Designing a nanobody against the ParE toxin

The starting design was a nanobody (VHH) that sat across a helix and a neighbouring strand of ParE, the toxin of the parDE type II toxin-antitoxin system from Flavobacterium. All structures were predicted, and binding effects were computed from them, not measured.

Target sequence: MKLRNLHYLVYSFIDALSQNPTIGRYSPKRKIYSLVISKQTTLYYTILKDKKQIDLLLFWNNKQNPSLLKKLLR

Starting design: QVQLQESGGGLVQAGSSLRLACAATGSSFRIDFMGWYRQAPGKQRGMVAIIPSGGSPEYADSVKGRFTISRDNAKNTVYLQMNSLKPEDTATYYCHAVTIRERPFGLRLRFYWGQGTQVTVSS

A model of the two together, with the target as the first chain:
Amino acid sequence: MKLRNLHYLVYSFIDALSQNPTIGRYSPKRKIYSLVISKQTTLYYTILKDKKQIDLLLFWNNKQNPSLLKKLLR
Amino acid sequence: QVQLQESGGGLVQAGSSLRLACAATGSSFRIDFMGWYRQAPGKQRGMVAIIPSGGSPEYADSVKGRFTISRDNAKNTVYLQMNSLKPEDTATYYCHAVTIRERPFGLRLRFYWGQGTQVTVSS
């Protein structure tokens, strides 16, 4: 994941997350949100501090090993 | 903790210009995005313009060509030049800031909002 390039990616979605971070799909089992932002990219994140903070755990770009994703989401 | 204070709102005639300013205080480090949102009575708050610390701004379609966002990174201040104002631009305008910090695993985004400044455009 290219975290230093996040400005570009967040620029694409900053509006949506700023207004309502709960627009993503919530997984009660994993206690994380996911938001599909393109056909190759899904954001995974948690919401903290009364929706004023988001911890972005990763974004899924291109086909990645599902085992790695499951480990990163744990 | 970042605090945002808007200024420059007011009551103007259609076709007039206004310039909004917003100063961010309480942070000695870079604010990654600054922007302006607006909310008219009975409507949801919507993006007007947003500008990263080092990049091109983005605008809502309804204001392109009329509004210009700019920022002074040294002062952590963002501006909105609003030209050719229309009655439909009437709203409370909110300053917005986003900070992004790297964590050992992922990123942390924090969102900040100002208290708002009223812009009223009469026909």
């Amino acid at each position: 994941m290219k975290l230093r390039n996040l400005h570009y990616l967040v620029y694409s979605f900053i509006d949506a997350l700023s207004q309502n971070p709960t627009i993503g799909r919530y997984s009660p089992k994993r206690k994380i949100y996911s938001l599909v932002i393109s056909k190759q990219t899904t954001l995974y994140y948690t919401i903290l501090k009364d929706k004023k903070q988001i911890d972005l755990l990763l974004f899924w770009n291109n086909k990645q090993n599902p085992s790695l994703l499951k480990k990163l989401l744990r | 903790q970042v605090q945002l204070q808007e200024s420059g709102g007011g009551l103007v005639q259609a076709g007039s210009s206004l310039r909004l300013a917003c100063a961010a205080t309480g942070s000695s480090f870079r604010i990654d995005f600054m922007g302006w949102y607006r909310q008219a009575p009975g409507k949801q708050r919507g993006m007007v313009a947003i500008i990263p610390s080092g990049g091109s701004p983005e605008y809502a379609d309804s204001v392109k060509g009329r509004f210009t966002i700019s920022r002074d990174n040294a002062k952590n201040t963002v501006y909105l030049q609003m030209n050719s104002l229309k009655p439909e631009d009437t709203a409370t305008y909110y300053c917005h800031a986003v900070t992004i910090r790297e964590r050992p695993f992922g990123l942390r985004l924090r969102f900040y909002w100002g208290q708002g400044t009223q812009v009223t455009v009469s026909s």

Numbering is sequential along each chain, not by an antibody scheme. In CDR3, Leu107, Leu109 and Phe111 made backbone hydrogen bonds with target strand residues Leu56, Ile54 and Lys52. The binder's Phe33, Tyr37, Ile50 and His96 covered the target helix from Val10 to Gln19.

The first variant combined D32N, L107Y, R108V and L109V. Binder Asp32 had no steady partner, both leucines paired with the strand, and Arg108 formed a salt bridge with target Asp55. Predicted binding was greatly reduced. Tyr107 reached target Met1 and Leu6, but that apparently could not offset the salt bridge lost with Val108.

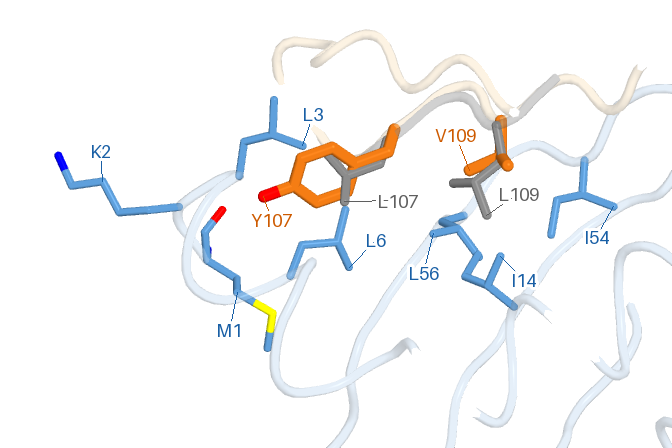
L107Y and L109V near target Met1, Leu6 and Leu56, with old side chains gray, new ones orange and target residues blue. The close-ups each come from a single predicted structure, whose polar contacts are dashed; some don't hold up in repeat predictions, and the text doesn't count them.

I50V and L109M changed an isoleucine touching target Ile14 and a leucine paired with target Ile54. Predicted binding was essentially unchanged, so the starting design remained the working design. Met109 kept the backbone bond and reached target Ile14 and Leu56, perhaps compensating as binder Val50 switched to target Tyr11.

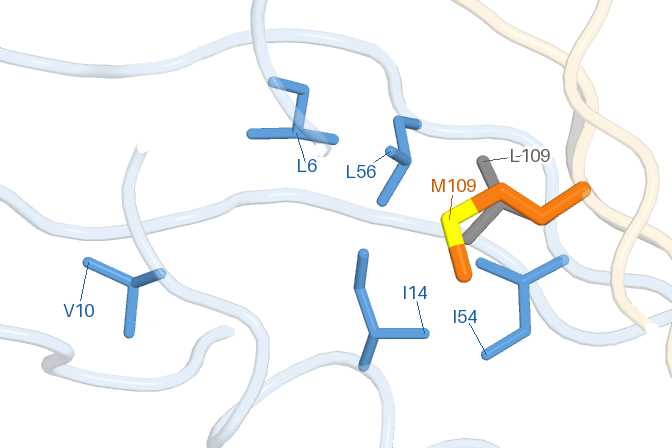
L109M beside target Ile14, Ile54 and Leu56.

F33Y and F111S replaced two rings, the first against target Val10 and Tyr11, the second against target Leu17, Ser18 and Ile54. This was a far poorer predicted binder. It could not be placed reliably on the target, so contacts offer no explanation.

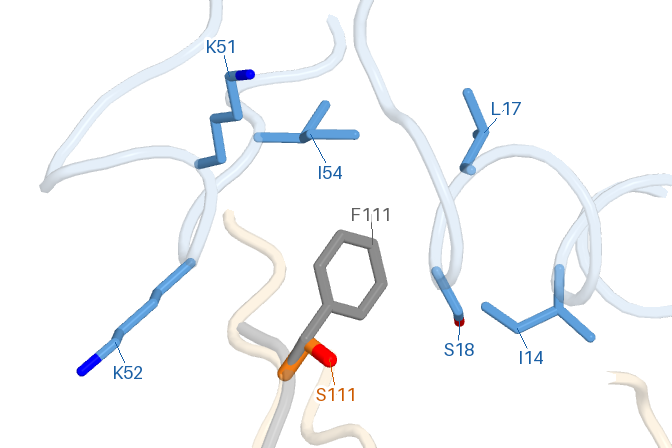
F111S laid onto the earlier pose, near target Leu17, Ser18 and Ile54.

L107F and R108K altered the leucine on target Leu56 and the arginine bridging to target Asp55. The pair was expected to hurt. Phe107 added contacts with target Met1, Leu3 and Leu6, but Lys108 made no salt bridge, suggesting that arginine's reach and forked tip mattered beyond its charge.

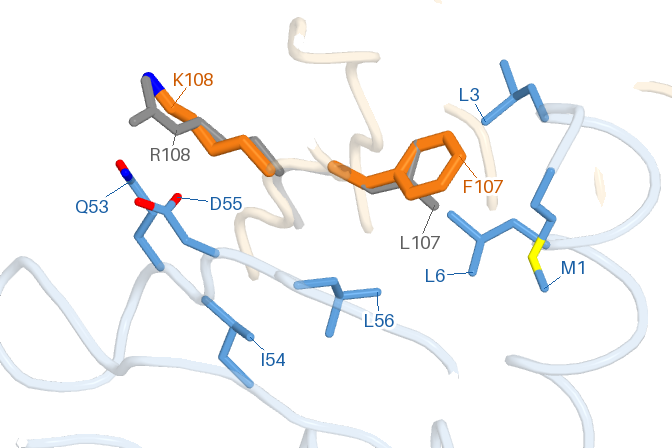
L107F and R108K near target Leu3, Asp55 and Leu56.

Next came P52S and R110T. Binder Pro52 rested on target Tyr11, while Arg110 hydrogen-bonded to target Gln53 close to target Lys49. Predicted binding improved, and this became the working design. Thr110 kept the hydrogen bond without placing a positive charge beside the lysine, a plausible benefit. Binder Ser52 made only glancing contact, though its share cannot be separated, and binder Phe33 and Glu102 gained target Leu73 and Lys70 respectively.

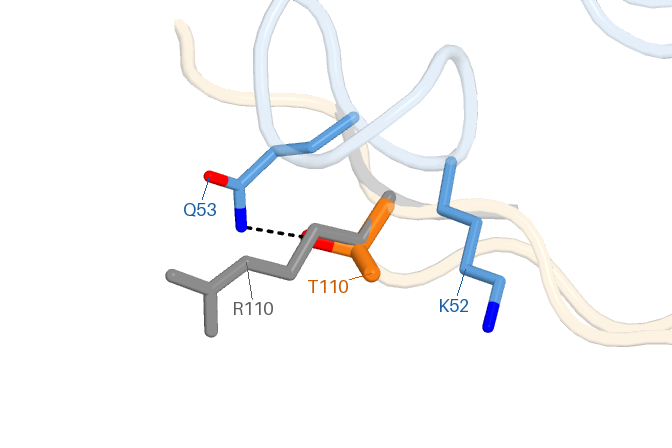
R110T near target Lys52 and Gln53, with the old binder laid onto the new pose.

R30K and V98N changed an arginine now close to target Arg74 and a valine against target Ile14. The result was a poorer predicted binder. Binder Lys30 had no steady partner, Asn98 only grazed target Ile14, and His96 lost its hydrogen bond to target Ser18. A polar amide probably suited this hydrophobic spot badly.

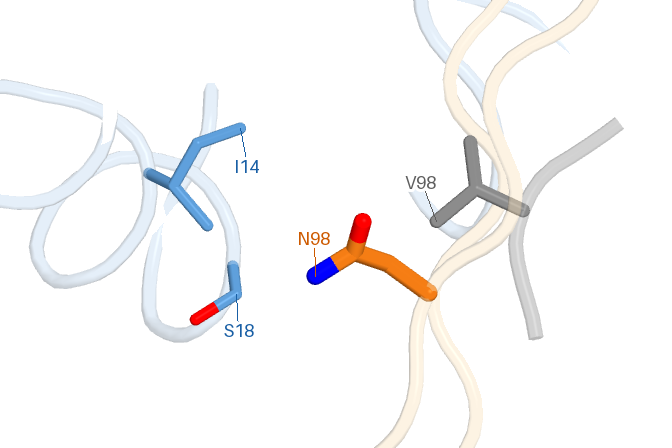
V98N beside target Ile14 and Ser18.

I100L and F111N replaced the isoleucine on target Leu73 and the ring lying between helix and strand. Predicted binding held about level, and neither change was kept. In a shifted pose, Leu100 made little contact, while Asn111 retained the backbone bond and hydrogen-bonded to target Ser18, possibly making up for lost packing.

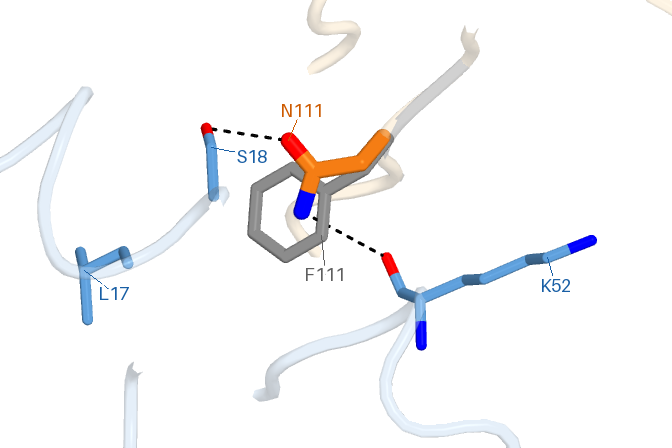
F111N near target Leu17, Ser18 and Lys52, with the old binder laid onto the new pose.

F33Y, I100L, L107T and T110L came together. Binder Phe33 and Ile100 shared target Leu73, Leu107 lay against target Leu56, and Thr110 hydrogen-bonded to target Gln53. Predicted binding was reduced. All those interactions disappeared, and new contacts with target Val10 and Leu3 were apparently a poor exchange.

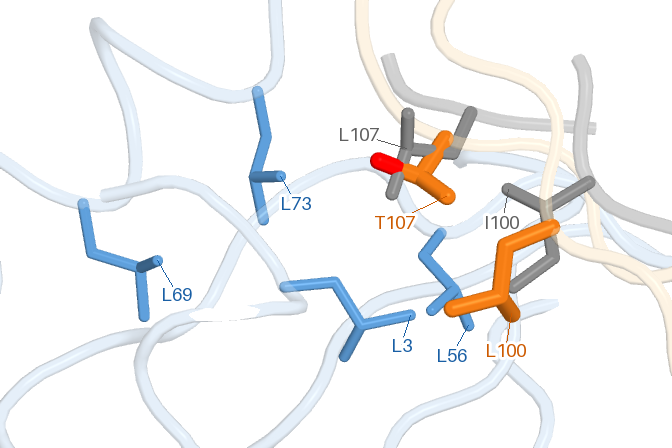
L107T and I100L near target Leu3, Leu56 and Leu73.

G54N and F105I changed a glycine whose backbone bonded to target Arg74 and a ring brushing target Leu56 and Leu57. They were expected to make little difference and were not retained. Neither new residue held a steady contact, suggesting that the old ones contributed little in this pose.

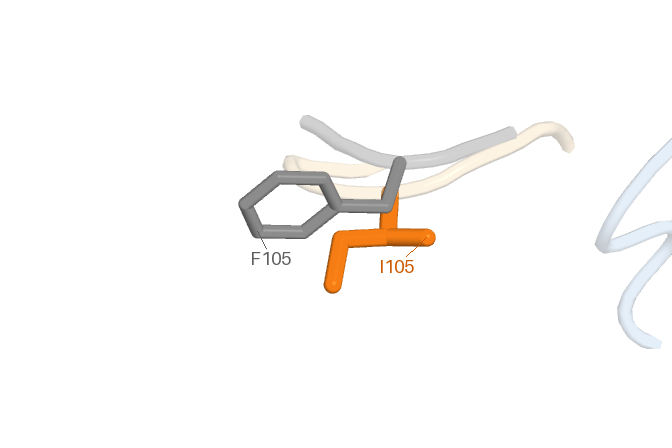
F105I, with no target residue near enough to draw.

F33L and V98F removed the ring on target Tyr11, Ile14 and Leu73 and enlarged the valine on target Ile14. Predicted binding fell sharply. The pose shifted, and although Phe98 still met that isoleucine, binder Leu33 had no lasting contact. A ring at the second site seemingly could not replace one at the first.

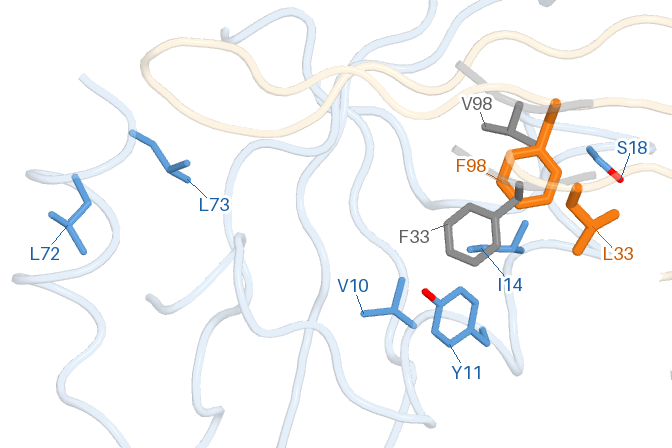
F33L and V98F near target Tyr11, Ile14 and Leu73.

Another variant joined F33L with I100Y, R103N and R108Y. Binder Phe33 and Ile100 had touched target Leu73, and both arginines had formed salt bridges with target Asp55. It was a much poorer predicted binder. No dependable pose emerged, so blaming the missing ring and charges is only an inference.

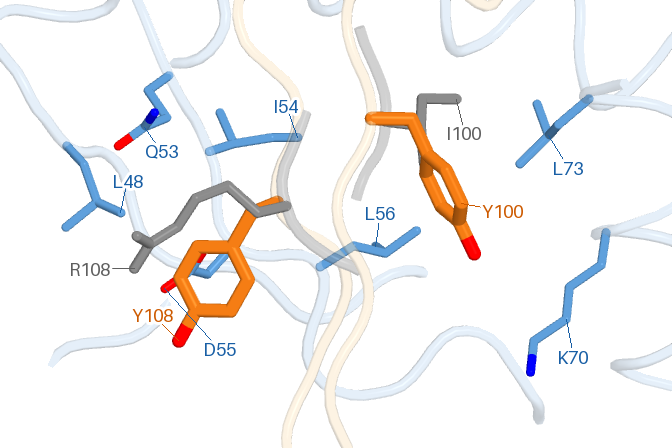
R108Y and I100Y laid onto the earlier pose, near target Gln53, Asp55 and Leu73.

I50E and L107T put polar groups where hydrophobic side chains had met target Tyr11 and Leu56. Together they were expected to hurt. The pose moved, binder Glu50 scarcely reached the tyrosine, and Thr107 kept only its backbone bond. Lost packing at either site could be responsible.

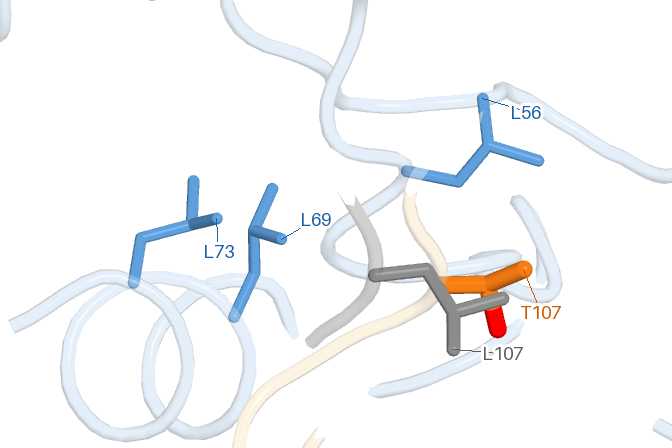
L107T near target Leu56, Leu69 and Leu73.

S52E, S56Q, E58G and L107M changed three CDR2 residues around target Tyr11 and the leucine on target Leu56. Predicted binding was about unchanged, and the working design stood. Binder Glu52 hydrogen-bonded to target His7 and Tyr11, perhaps balancing the loss of the binder's Glu58 side chain. Met107, hydrophobic and flexible, preserved both packing and backbone pairing.

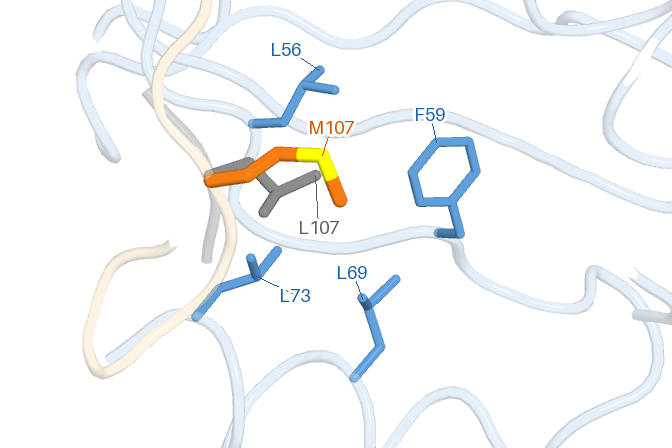
L107M near target Leu56, Phe59 and Leu73.

S28T, D32N, I100V and E102D followed. Binder Ser28 had no steady partner, binder Asp32 grazed target Leu73, Ile100 rested on that leucine, and Glu102 formed a salt bridge with target Lys70. The variant was a better predicted binder, and all four changes were carried forward. Asp102 bridged to target Arg74 instead, Leu107 moved onto target Leu73 as Val100 receded, and binder Glu58 gained target Tyr8. A better fit around the target's C-terminus may explain the gain, though no change was isolated.

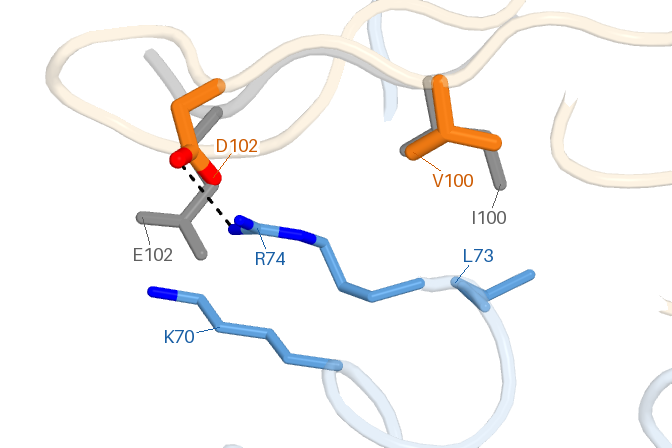
E102D and I100V near target Lys70, Leu73 and Arg74.

F33Y, G106A, L107S and F111L altered two rings on the helix, a glycine skimming target Leu56, and the leucine now against target Leu58, Lys70 and Leu73. They were expected to hurt badly. The binder sat differently: Ser107 lost its backbone bond, and Leu111 paired with target Ile54 instead of Lys52. The strand pairing had apparently slipped out of register.

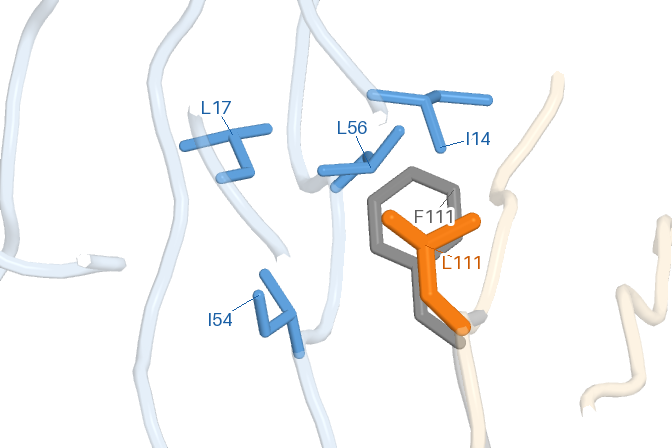
F111L near target Ile14, Ile54 and Leu56, with the old binder laid onto the new pose.

E58D, D102Q, L107P and L109I changed the glutamate on target His7, Tyr8 and Tyr11, the partner of target Arg74, and both strand-pairing leucines. Predicted binding was greatly reduced. In a different pose, binder Asp58 and Gln102 lost their partners, and Ile109 paired with target Leu56. Proline lacks a backbone amide hydrogen, so Pro107 may have disrupted the original pairing.

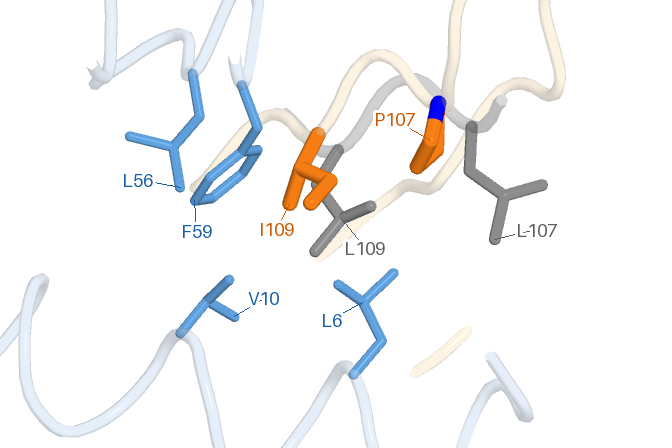
L109I and L107P near target Leu6, Val10 and Leu56, with the old binder laid onto the new pose.

H96Y, V98T, F105W and F111Y were tried together. His96 had hydrogen-bonded to target Ser18, Val98 and Phe111 also bordered that serine, and Phe105 lay on target Phe59. This was a far poorer predicted binder. The pose shifted, Tyr96 lost the hydrogen bond, Trp105 moved to target Leu57, and Tyr111 left target Leu17. Larger rings may have crowded the helix.

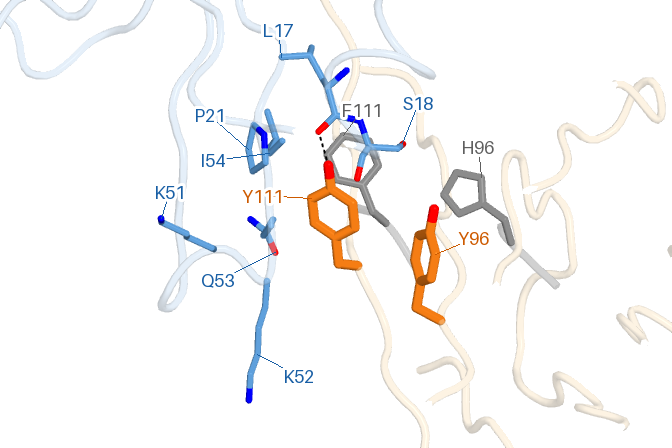
F111Y and H96Y near target Leu17, Ser18 and Lys52.

The best predicted binder overall carried S28T, D32N, P52S, I100V, E102D and R110T, and its interface was modelled with confidence.

Final design: QVQLQESGGGLVQAGSSLRLACAATGSTFRINFMGWYRQAPGKQRGMVAIISSGGSPEYADSVKGRFTISRDNAKNTVYLQMNSLKPEDTATYYCHAVTVRDRPFGLRLTFYWGQGTQVTVSS

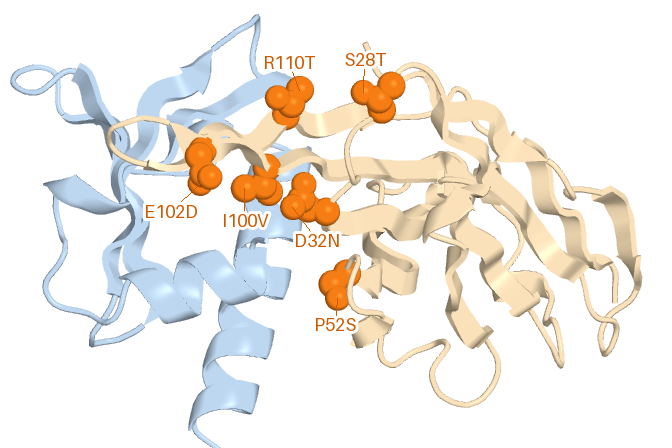
The whole final complex, with the target pale blue, the binder pale orange and side chains that differ from the start as orange spheres.

The predictions favored a CDR3 paired with the target strand through binder positions 107, 109 and 111. They preferred leucine or methionine at 107, arginine at 108 for target Asp55, and a neutral hydrogen-bonding residue at 110 near target Lys49. On the helix, they favored the binder's Phe33, a small hydrophobic residue at 98, and hydrogen bonds from binder Tyr37 and His96 to target Asp15 and Ser18. Position 111 accepted phenylalanine or, in one variant, asparagine, and Asp102 suited the target's basic C-terminus.

The predictions disfavored replacing binder Phe33 or Arg108, putting polar residues or proline at 107, and making binder positions 50 or 98 polar. Because every variant held several changes, these preferences are patterns across variants and not isolated effects.